A helical glutamate lies at the center of the site studied here, on the archaeal UPF0235 protein HA254_00105. It is flanked by hydrophobic side chains and followed closely by a loop of glycine, arginine and lysine. The binder was a 113-residue nanobody, numbered sequentially along its chain rather than by an antibody scheme. All structures and effects on binding were computed, and none was measured.

Target sequence: MVIDSQNAELDLEIIANSREFGIAGFNPWTNALRVKVKAKPLKGEANREILNGLAEIFGRKTEIIRGEKNRKKRILVKGISWPELKKLIQAIQKT

Starting nanobody: QVQLVESGGGLVQPGRSLRLSCAASGYDVSYAPMAWYRQAPGKQRELVASIKRDGSTNYADSVKGRFTISRDNGKNTVYLQMNSLKPEDTAVYYCNVKAINYWGQGTQVTVSS

Modelled complex:
């Protein structure tokens, strides 16, 4: 496995209390990813769902670096450059 | 870019064993449920085995006790150990990342005397 030494930061907008976890959209102008979570807006459960779910989608470790208690968050996605992460997000949305 | 490459297929006699490999790149197999599917000619693709992030496994009834799915995180590879092979196991076997609905190109397994 080729590991990229770069990490990428990604802005999120969280939609809590949804029927399913998933990506709800991506704004290429603001580079914010809209993410649905099933958890109620209780901070511990929603954040855990976000980090686990996005790690599964991206195949990479994720960490919240800003906005832990806020519906607008910033995460670090490890082992991928921003241009490659943006390509991955766009590819996922086209399927 | 995500790539899944299946290997290890071939022609074997009934009762023999094969081990299939799914080598991944651009994606860490430890973060997502991984699965093996198979498709015989003229049939629908069916789930054979899956392994969750926590390591728990699930198998189709037709392969329980004969097939084992496993994961080697250090090699970023998922395996399917296939024992006591039967002609009914003949199919193209595909590796799958469920979270992004991504598939390899498949490896042919043929079980025939």
């Amino acid at each position: 496995m080729v590991i990229d030494s770069q990490n990428a930061e990604l802005d999120l907008e969280i939609i809590a209390n949804s029927r399913e976890f998933g990506i709800a959209g991506f704004n290429p102008w603001t580079n914010a990813l809209r993410v649905k979570v099933k958890a109620k807006p209780l901070k511990g459960e929603a954040n855990r769902e976000i980090l686990n779910g996005l790690a599964e989608i991206f195949g990479r470790k994720t960490e919240i670096i800003r906005g832990e208690k806020n519906r607008k968050k910033r995460i670090l996605v490890k082992g991928i450059s921003w241009p490659e992460l943006k390509k991955l997000i766009q590819a996922i949305q086209k399927t | 870019q995500v790539q899944l490459v299946e290997s290890g297929g071939g022609l074997v006699q009934p009762g023999r064993s094969l081990r299939l490999s799914c080598a991944a790149s651009g994606y860490d197999v430890s973060y997502a449920p991984m699965a093996w599917y198979r498709q015989a000619p003229g049939k629908q693709r069916e789930l054979v085995a899956s392994i969750k992030r926590d390591g728990s496994t699930n198998y189709a009834d037709s392969v329980k006790g004969r097939f084992t799915i496993s994961r080697d995180n250090g090699k970023n590879t998922v395996y399917l150990q296939m024992n006591s092979l039967k002609p009914e196991d003949t199919a193209v076997y595909y590796c799958n990342v469920k979270a992004i609905n991504y598939w390899g190109q498949g490896t042919q397994v043929t079980v025939s005397s």

In the starting model, the nanobody's CDR1 lay along target residues A55 to K61, including that glutamate, E56. R53 in CDR2 reached the target's N52, I100 in CDR3 met its I57 and I92, and framework residue N76 touched its M1. Each mutant was built on the best design up to that point, the working design, and compared with it. All mutations were in the nanobody.

## Mutant 1: P33T

P33, in CDR1, rested against the target's E56. Replacing it with threonine was predicted to stabilize the complex, and P33T entered the working design. T33 only grazed E56, and the neighboring A32 also eased away from it. The contacts did not explain the gain, although removing the proline ring may have let the loop settle more comfortably.

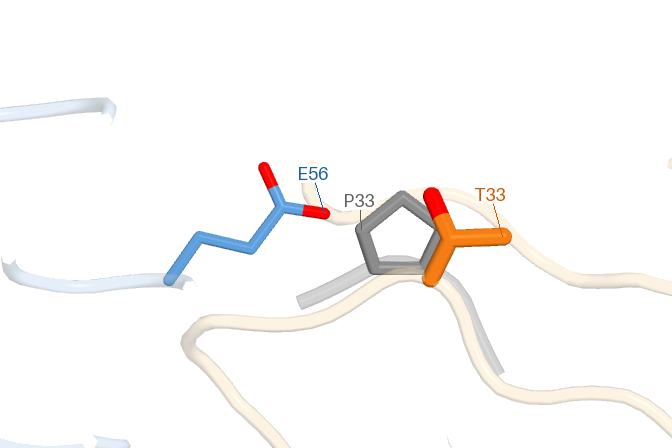
P33T beside target E56, with the old side chain in gray, the new one in orange and target residues in blue. Dashes in these pictures mark polar contacts in a single prediction; the text follows the consensus of the predictions, so the two can differ.

## Mutant 2: Y31F and A99P

Y31, in CDR1, lay across the target's A55, G59, R60 and K61, while A99, in CDR3, touched E56. Introduced together, Y31F and A99P were a predicted setback for binding and were dropped. Both new residues kept the old contacts. The cost could have come from losing the tyrosine hydroxyl or from proline constraining CDR3.

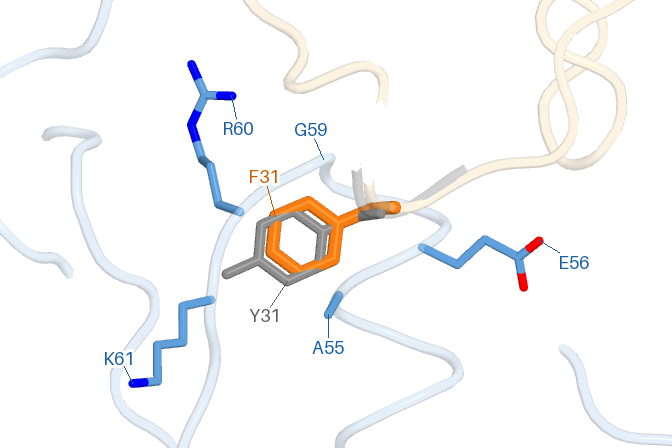
Y31F with target A55, E56, G59, R60 and K61.

## Mutant 3: Y27N and I100V

Y27, in CDR1, hydrogen-bonded to the backbone of target E56 and leaned on F58 and G59. I100 met the target's I57 and I92. In the model, Y27N with I100V seemed highly unfavorable to binding, and neither was kept. The nanobody could no longer be placed reliably. Both side chains had become smaller, plausibly weakening two hydrophobic footholds at once.

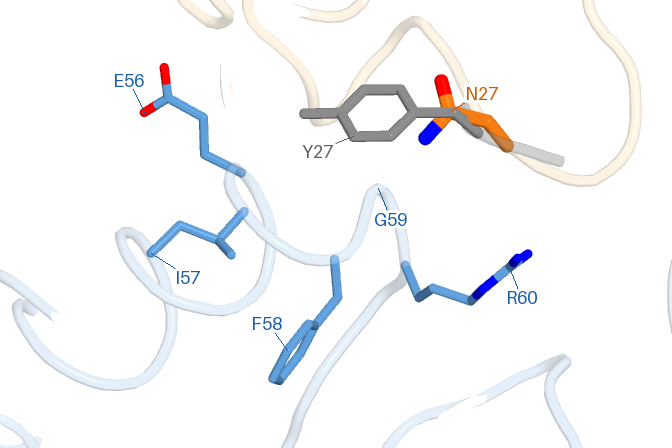
Y27N with target residues E56 through R60.

## Mutant 4: G26W and T33K

G26, in CDR1, made a backbone hydrogen bond to target R60, and T33 lightly brushed E56. G26W with T33K shifted predicted binding unfavorably, so the working design stood. W26 kept the bond to R60 and reached the target's V2, while K33 formed a backbone hydrogen bond with E56. These added contacts did not account for the loss, and no salt bridge appeared between the lysine and the glutamate.

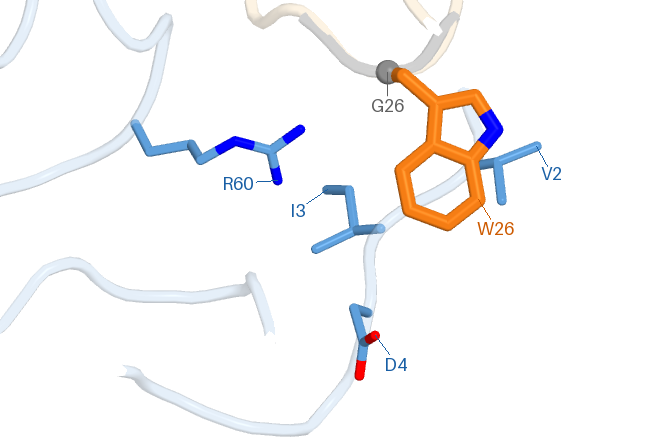
G26W with target V2, I3, D4 and R60.

## Mutant 5: Y31K

This mutation replaced the ring that covered target A55 and G59 to K61 with lysine. In the computational screen, Y31K was predicted to weaken binding greatly and was discarded. No dependable binding pose emerged. Because the mutation stood alone, the loss could be assigned to position 31. Lysine probably lacked the broad face needed here, and its positive charge may have been unwelcome near the target's R60 and K61.

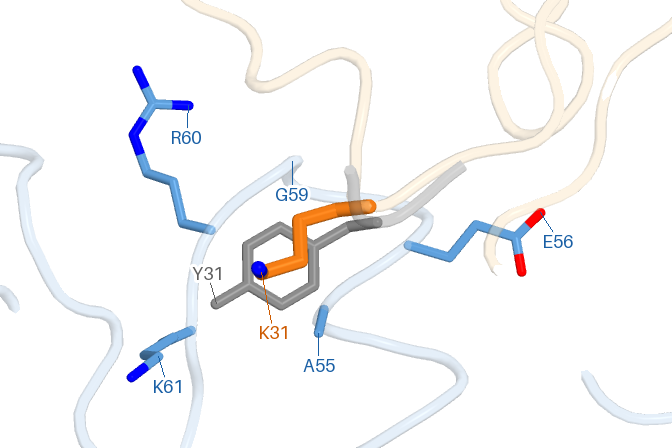
Y31K with target A55, E56, G59, R60 and K61.

## Mutant 6: D28S and T33A

In the working design, D28 of CDR1 touched target M1 and shared a backbone-to-backbone hydrogen bond with G59, while T33 just reached E56. The computed outcome of D28S with T33A was a strongly destabilized complex, and the pair was set aside. S28 preserved the bond to G59 but lost M1, and A33 made a backbone hydrogen bond to E56. The lost contact, the removal of negative charge near a basic loop, or the loss of threonine could each have contributed.

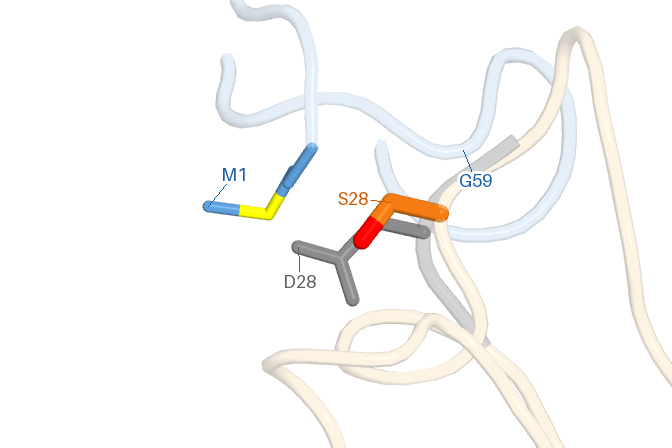
D28S with target M1 and G59.

## Mutant 7: Y31N and A32G

Y31 spanned target A55, G59, R60 and K61, whereas its CDR1 neighbor A32 had only a faint contact with E56. Introduced into this binder, Y31N and A32G were a setback for modelled binding and were not retained. N31 reached only G59, and G32 remained at the fringe of E56. The shrunken footprint at position 31 was the likelier cause, though the mutations were not separated.

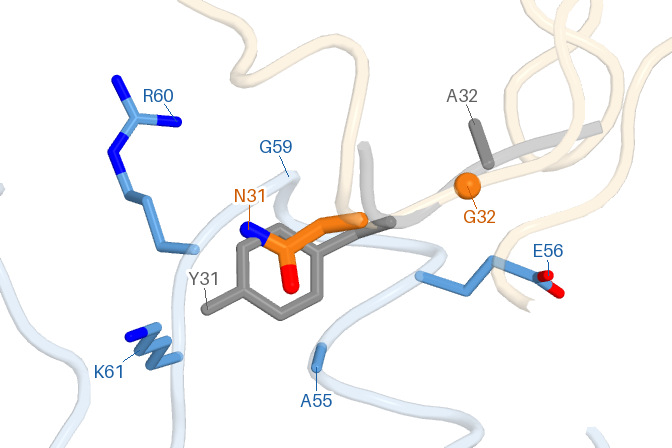
Y31N and A32G with target A55, E56, G59, R60 and K61.

## Mutant 8: D28W and R53A

D28 contacted target M1 and G59, and R53, in CDR2, hydrogen-bonded to the backbone of target N52. D28W with R53A appeared very unfavorable to predicted binding, and both were rejected. W28 kept the backbone bond and lay against G59 and R60 instead of M1, while T33 gained a hydrogen bond to E56. A53 had no lasting contact with the target. The new aromatic surface may have been poor compensation for losing the aspartate and the arginine's long reach.

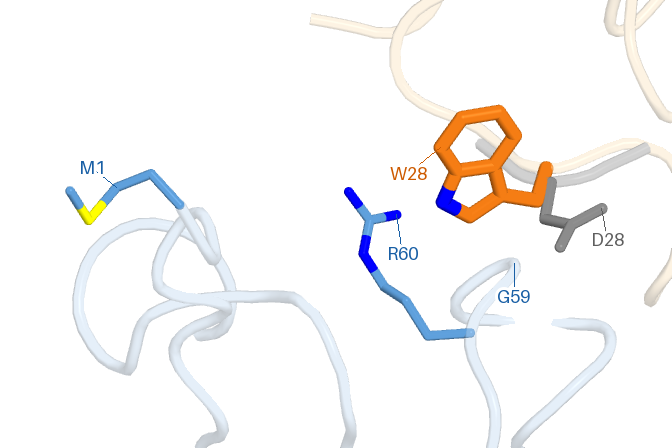
D28W with target M1, G59 and R60.

## Mutant 9: G26L and Y31S

G26 was bonded through its backbone to target R60, and Y31 covered A55 and G59 to K61. Placed in the working design, G26L and Y31S shifted computed binding sharply for the worse and went no further. The model gave no trustworthy arrangement of the two proteins. Serine retained a hydroxyl but none of tyrosine's ring, a plausible reason for the loss, though leucine may have shared the blame.

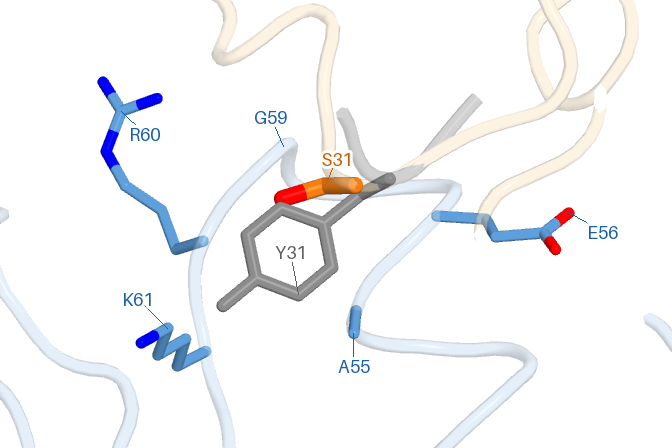
Y31S with target A55, E56, G59, R60 and K61.

## Mutant 10: D28Y and T33N

D28 again began next to target M1 and G59, with T33 at the edge of E56. D28Y with T33N was predicted to weaken binding, leaving the working design unchanged. Y28 held the backbone bond and traded M1 for contact with G59 and R60. N33 hydrogen-bonded to E56, and Y27 gained contact with target I57. As in mutants 6 and 8, losing the aspartate and its M1 contact accompanied a decline, but each time a second mutation clouded the cause.

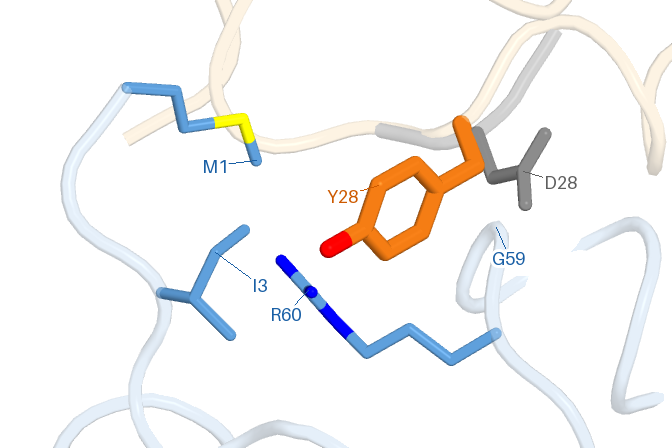
D28Y with target M1, I3, G59 and R60.

## Mutant 11: Y27W and R53W

Y27 and R53 both hydrogen-bonded to the target's helical backbone, at E56 and N52 respectively, and Y27 also lay against F58 and G59. Changing both to tryptophan severely destabilized the predicted complex, and neither change was adopted. The nanobody's position became uncertain. Tryptophan can donate a hydrogen bond, but its rigid double ring probably could not reproduce the geometry of the original side chains.

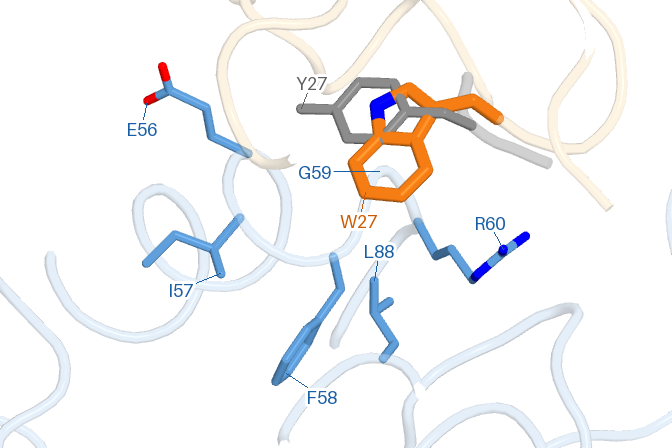
Y27W with target E56 through R60 and L88.

## Mutant 12: Y31T and R53Y

Y31 rested on target A55 and the adjoining loop, while R53 reached the backbone of N52. Y31T and R53Y together were a major setback for predicted binding and were discarded. No pose could be assigned with confidence. Threonine was probably too small to cover the loop, and tyrosine may have been a poor substitute for a flexible arginine.

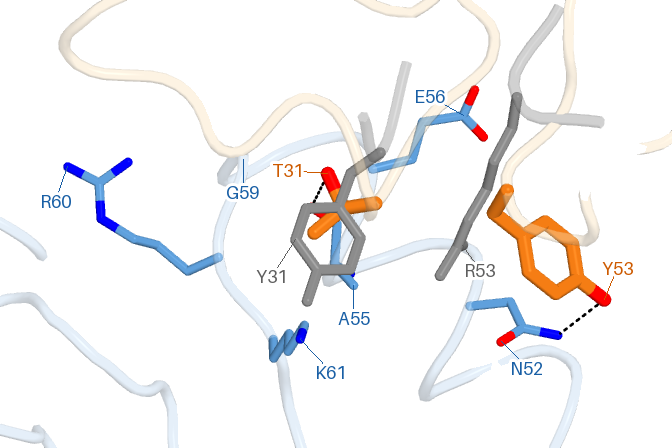
Y31T and R53Y with target N52, A55, E56, G59, R60 and K61.

## Mutant 13: Y27F and R53Y

This pair altered the residues bonded to the backbone of target E56 and N52. In the model, Y27F with R53Y seemed strongly unfavorable to binding, and the working design was retained. Again the complex had no reliable pose. Both hydrogen bonds may have been lost, but this mutant could not show which mutation mattered more.

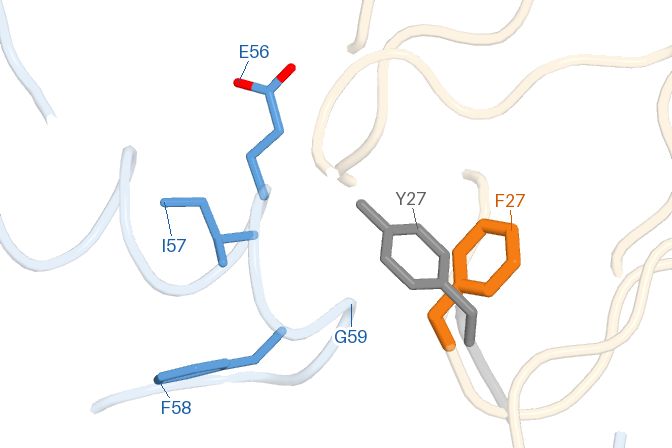
Y27F, with the mutant laid onto the earlier design's pose, beside target E56, I57, F58 and G59.

## Mutant 14: Y27F

Made alone, Y27F removed just the hydroxyl from the tyrosine that bonded to target E56 and leaned on F58 and G59. It shifted predicted binding far in the unfavorable direction and was not kept. F27 still lay against F58 and G59, but the hydrogen bond to the E56 backbone was gone. That bond therefore appeared to be a key anchor, consistent with the poor results of mutants carrying asparagine or tryptophan here.

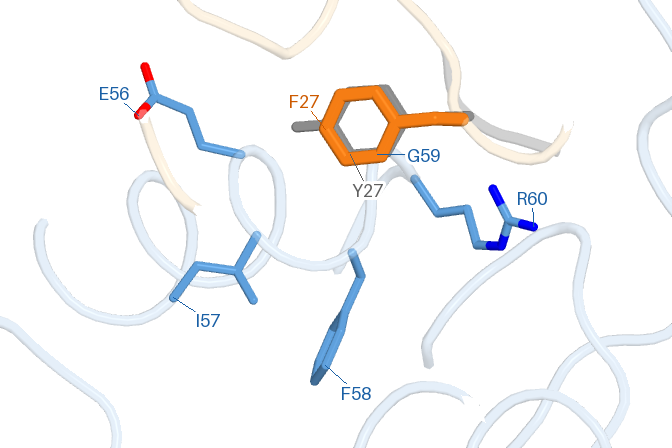
Y27F with target residues E56 through R60.

## Mutant 15: Y31M and A99T

Y31 covered target A55, G59, R60 and K61, and A99 touched E56. In the screen, Y31M with A99T was predicted to weaken binding, and the pair was dropped. M31 reached the same residues as tyrosine. T99 added a hydrogen bond to E56 and contact with target I57, and A32 settled back against E56. The contacts did not explain the decline, although flexible methionine may have fitted less well than a rigid ring.

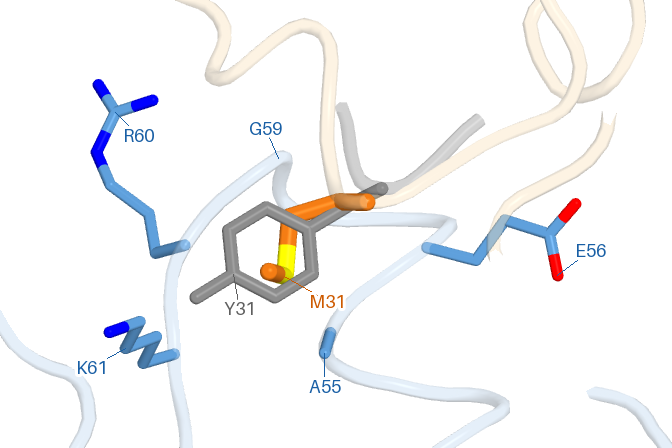
Y31M with target A55, E56, G59, R60 and K61.

## Mutant 16: G26H and Y102H

G26 offered only its backbone bond to target R60, and Y102, in CDR3, had no persistent target contact. The computed outcome of G26H with Y102H was a more stable complex, and both joined the working design. H26 kept the bond and added contact with target V2, while H102 stayed clear of the interface. The V2 contact may have helped, but tryptophan had also made it in the less favorable mutant 4. An indirect effect of H102 remained possible.

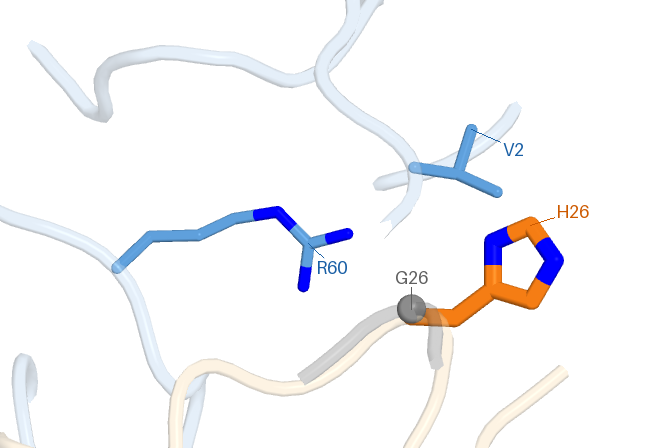
G26H with target V2 and R60.

## Mutant 17: V29I and K98R

Neither V29, in CDR1, nor K98, in CDR3, consistently touched the target. Introduced together, V29I and K98R were roughly neutral for predicted binding and were not carried forward. The new residues also made no regular target contact. Such conservative exchanges away from the binding surface probably disturbed little.

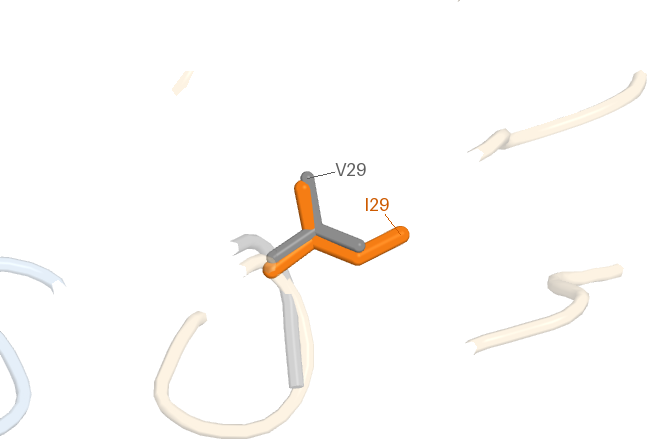
V29I, with no target residue close enough to be drawn.

## Mutant 18: V29I and A32G

V29 lay off the binding surface, and A32 only skimmed target E56. V29I with A32G appeared favorable to modelled binding, and both were kept. I29 still made no sustained target contact, and G32 remained marginal to E56, so the contacts offered no explanation. A subtle adjustment of CDR1 was possible. Neither mutation had been tested alone, and neither could be given the credit.

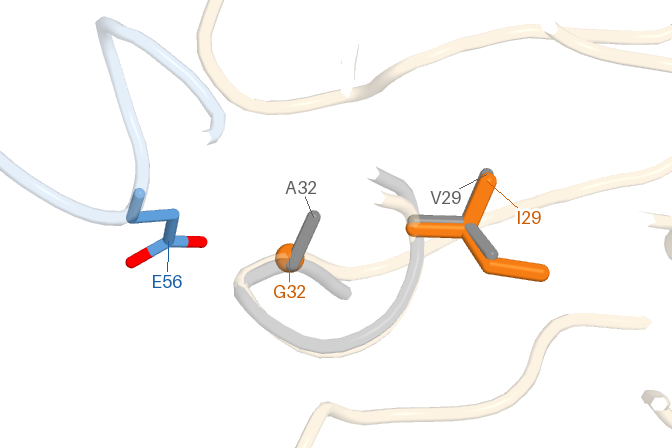
A32G and V29I with target E56.

## What the target wants from a binder

The best design overall was mutant 18, which carried G26H, V29I, A32G, P33T and Y102H. Its interface was modelled with confidence, and its predicted binding was far better than that of the starting nanobody.

Final nanobody: QVQLVESGGGLVQPGRSLRLSCAASHYDISYGTMAWYRQAPGKQRELVASIKRDGSTNYADSVKGRFTISRDNGKNTVYLQMNSLKPEDTAVYYCNVKAINHWGQGTQVTVSS

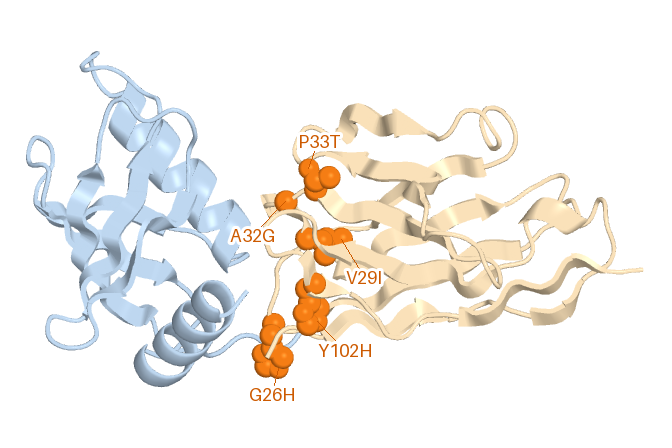
The final complex, with the target in pale blue, the nanobody in pale orange and side chains that differ from the start as orange spheres.

The predictions favored two tyrosines in CDR1, and single mutations supported both. Position 27 needed a ring against target F58 and G59 together with a hydroxyl for the E56 backbone. Position 31 did best with tyrosine spread over A55, G59, R60 and K61, and every mutant that replaced it fared worse.

Evidence for the surrounding positions came from paired mutations and was less certain. It favored aspartate at 28, beside target M1 and G59, arginine at 53 to reach the N52 backbone, a small alanine at 99 against E56, and hydrophobic isoleucine at 100 against I57 and I92. N76, which touched M1, was never varied. Gains came at the margins, with threonine in place of proline at 33, histidines at 26 and 102, and isoleucine at 29 paired with glycine at 32.

The predictions argued against removing the hydroxyl at 27, placing lysine or a small polar residue at 31, and giving up D28 or R53 for aromatic bulk. They also gave no reason to pursue extra hydrogen bonds to the target's E56 from positions 33 or 99, since every mutant that gained one was predicted to bind less well.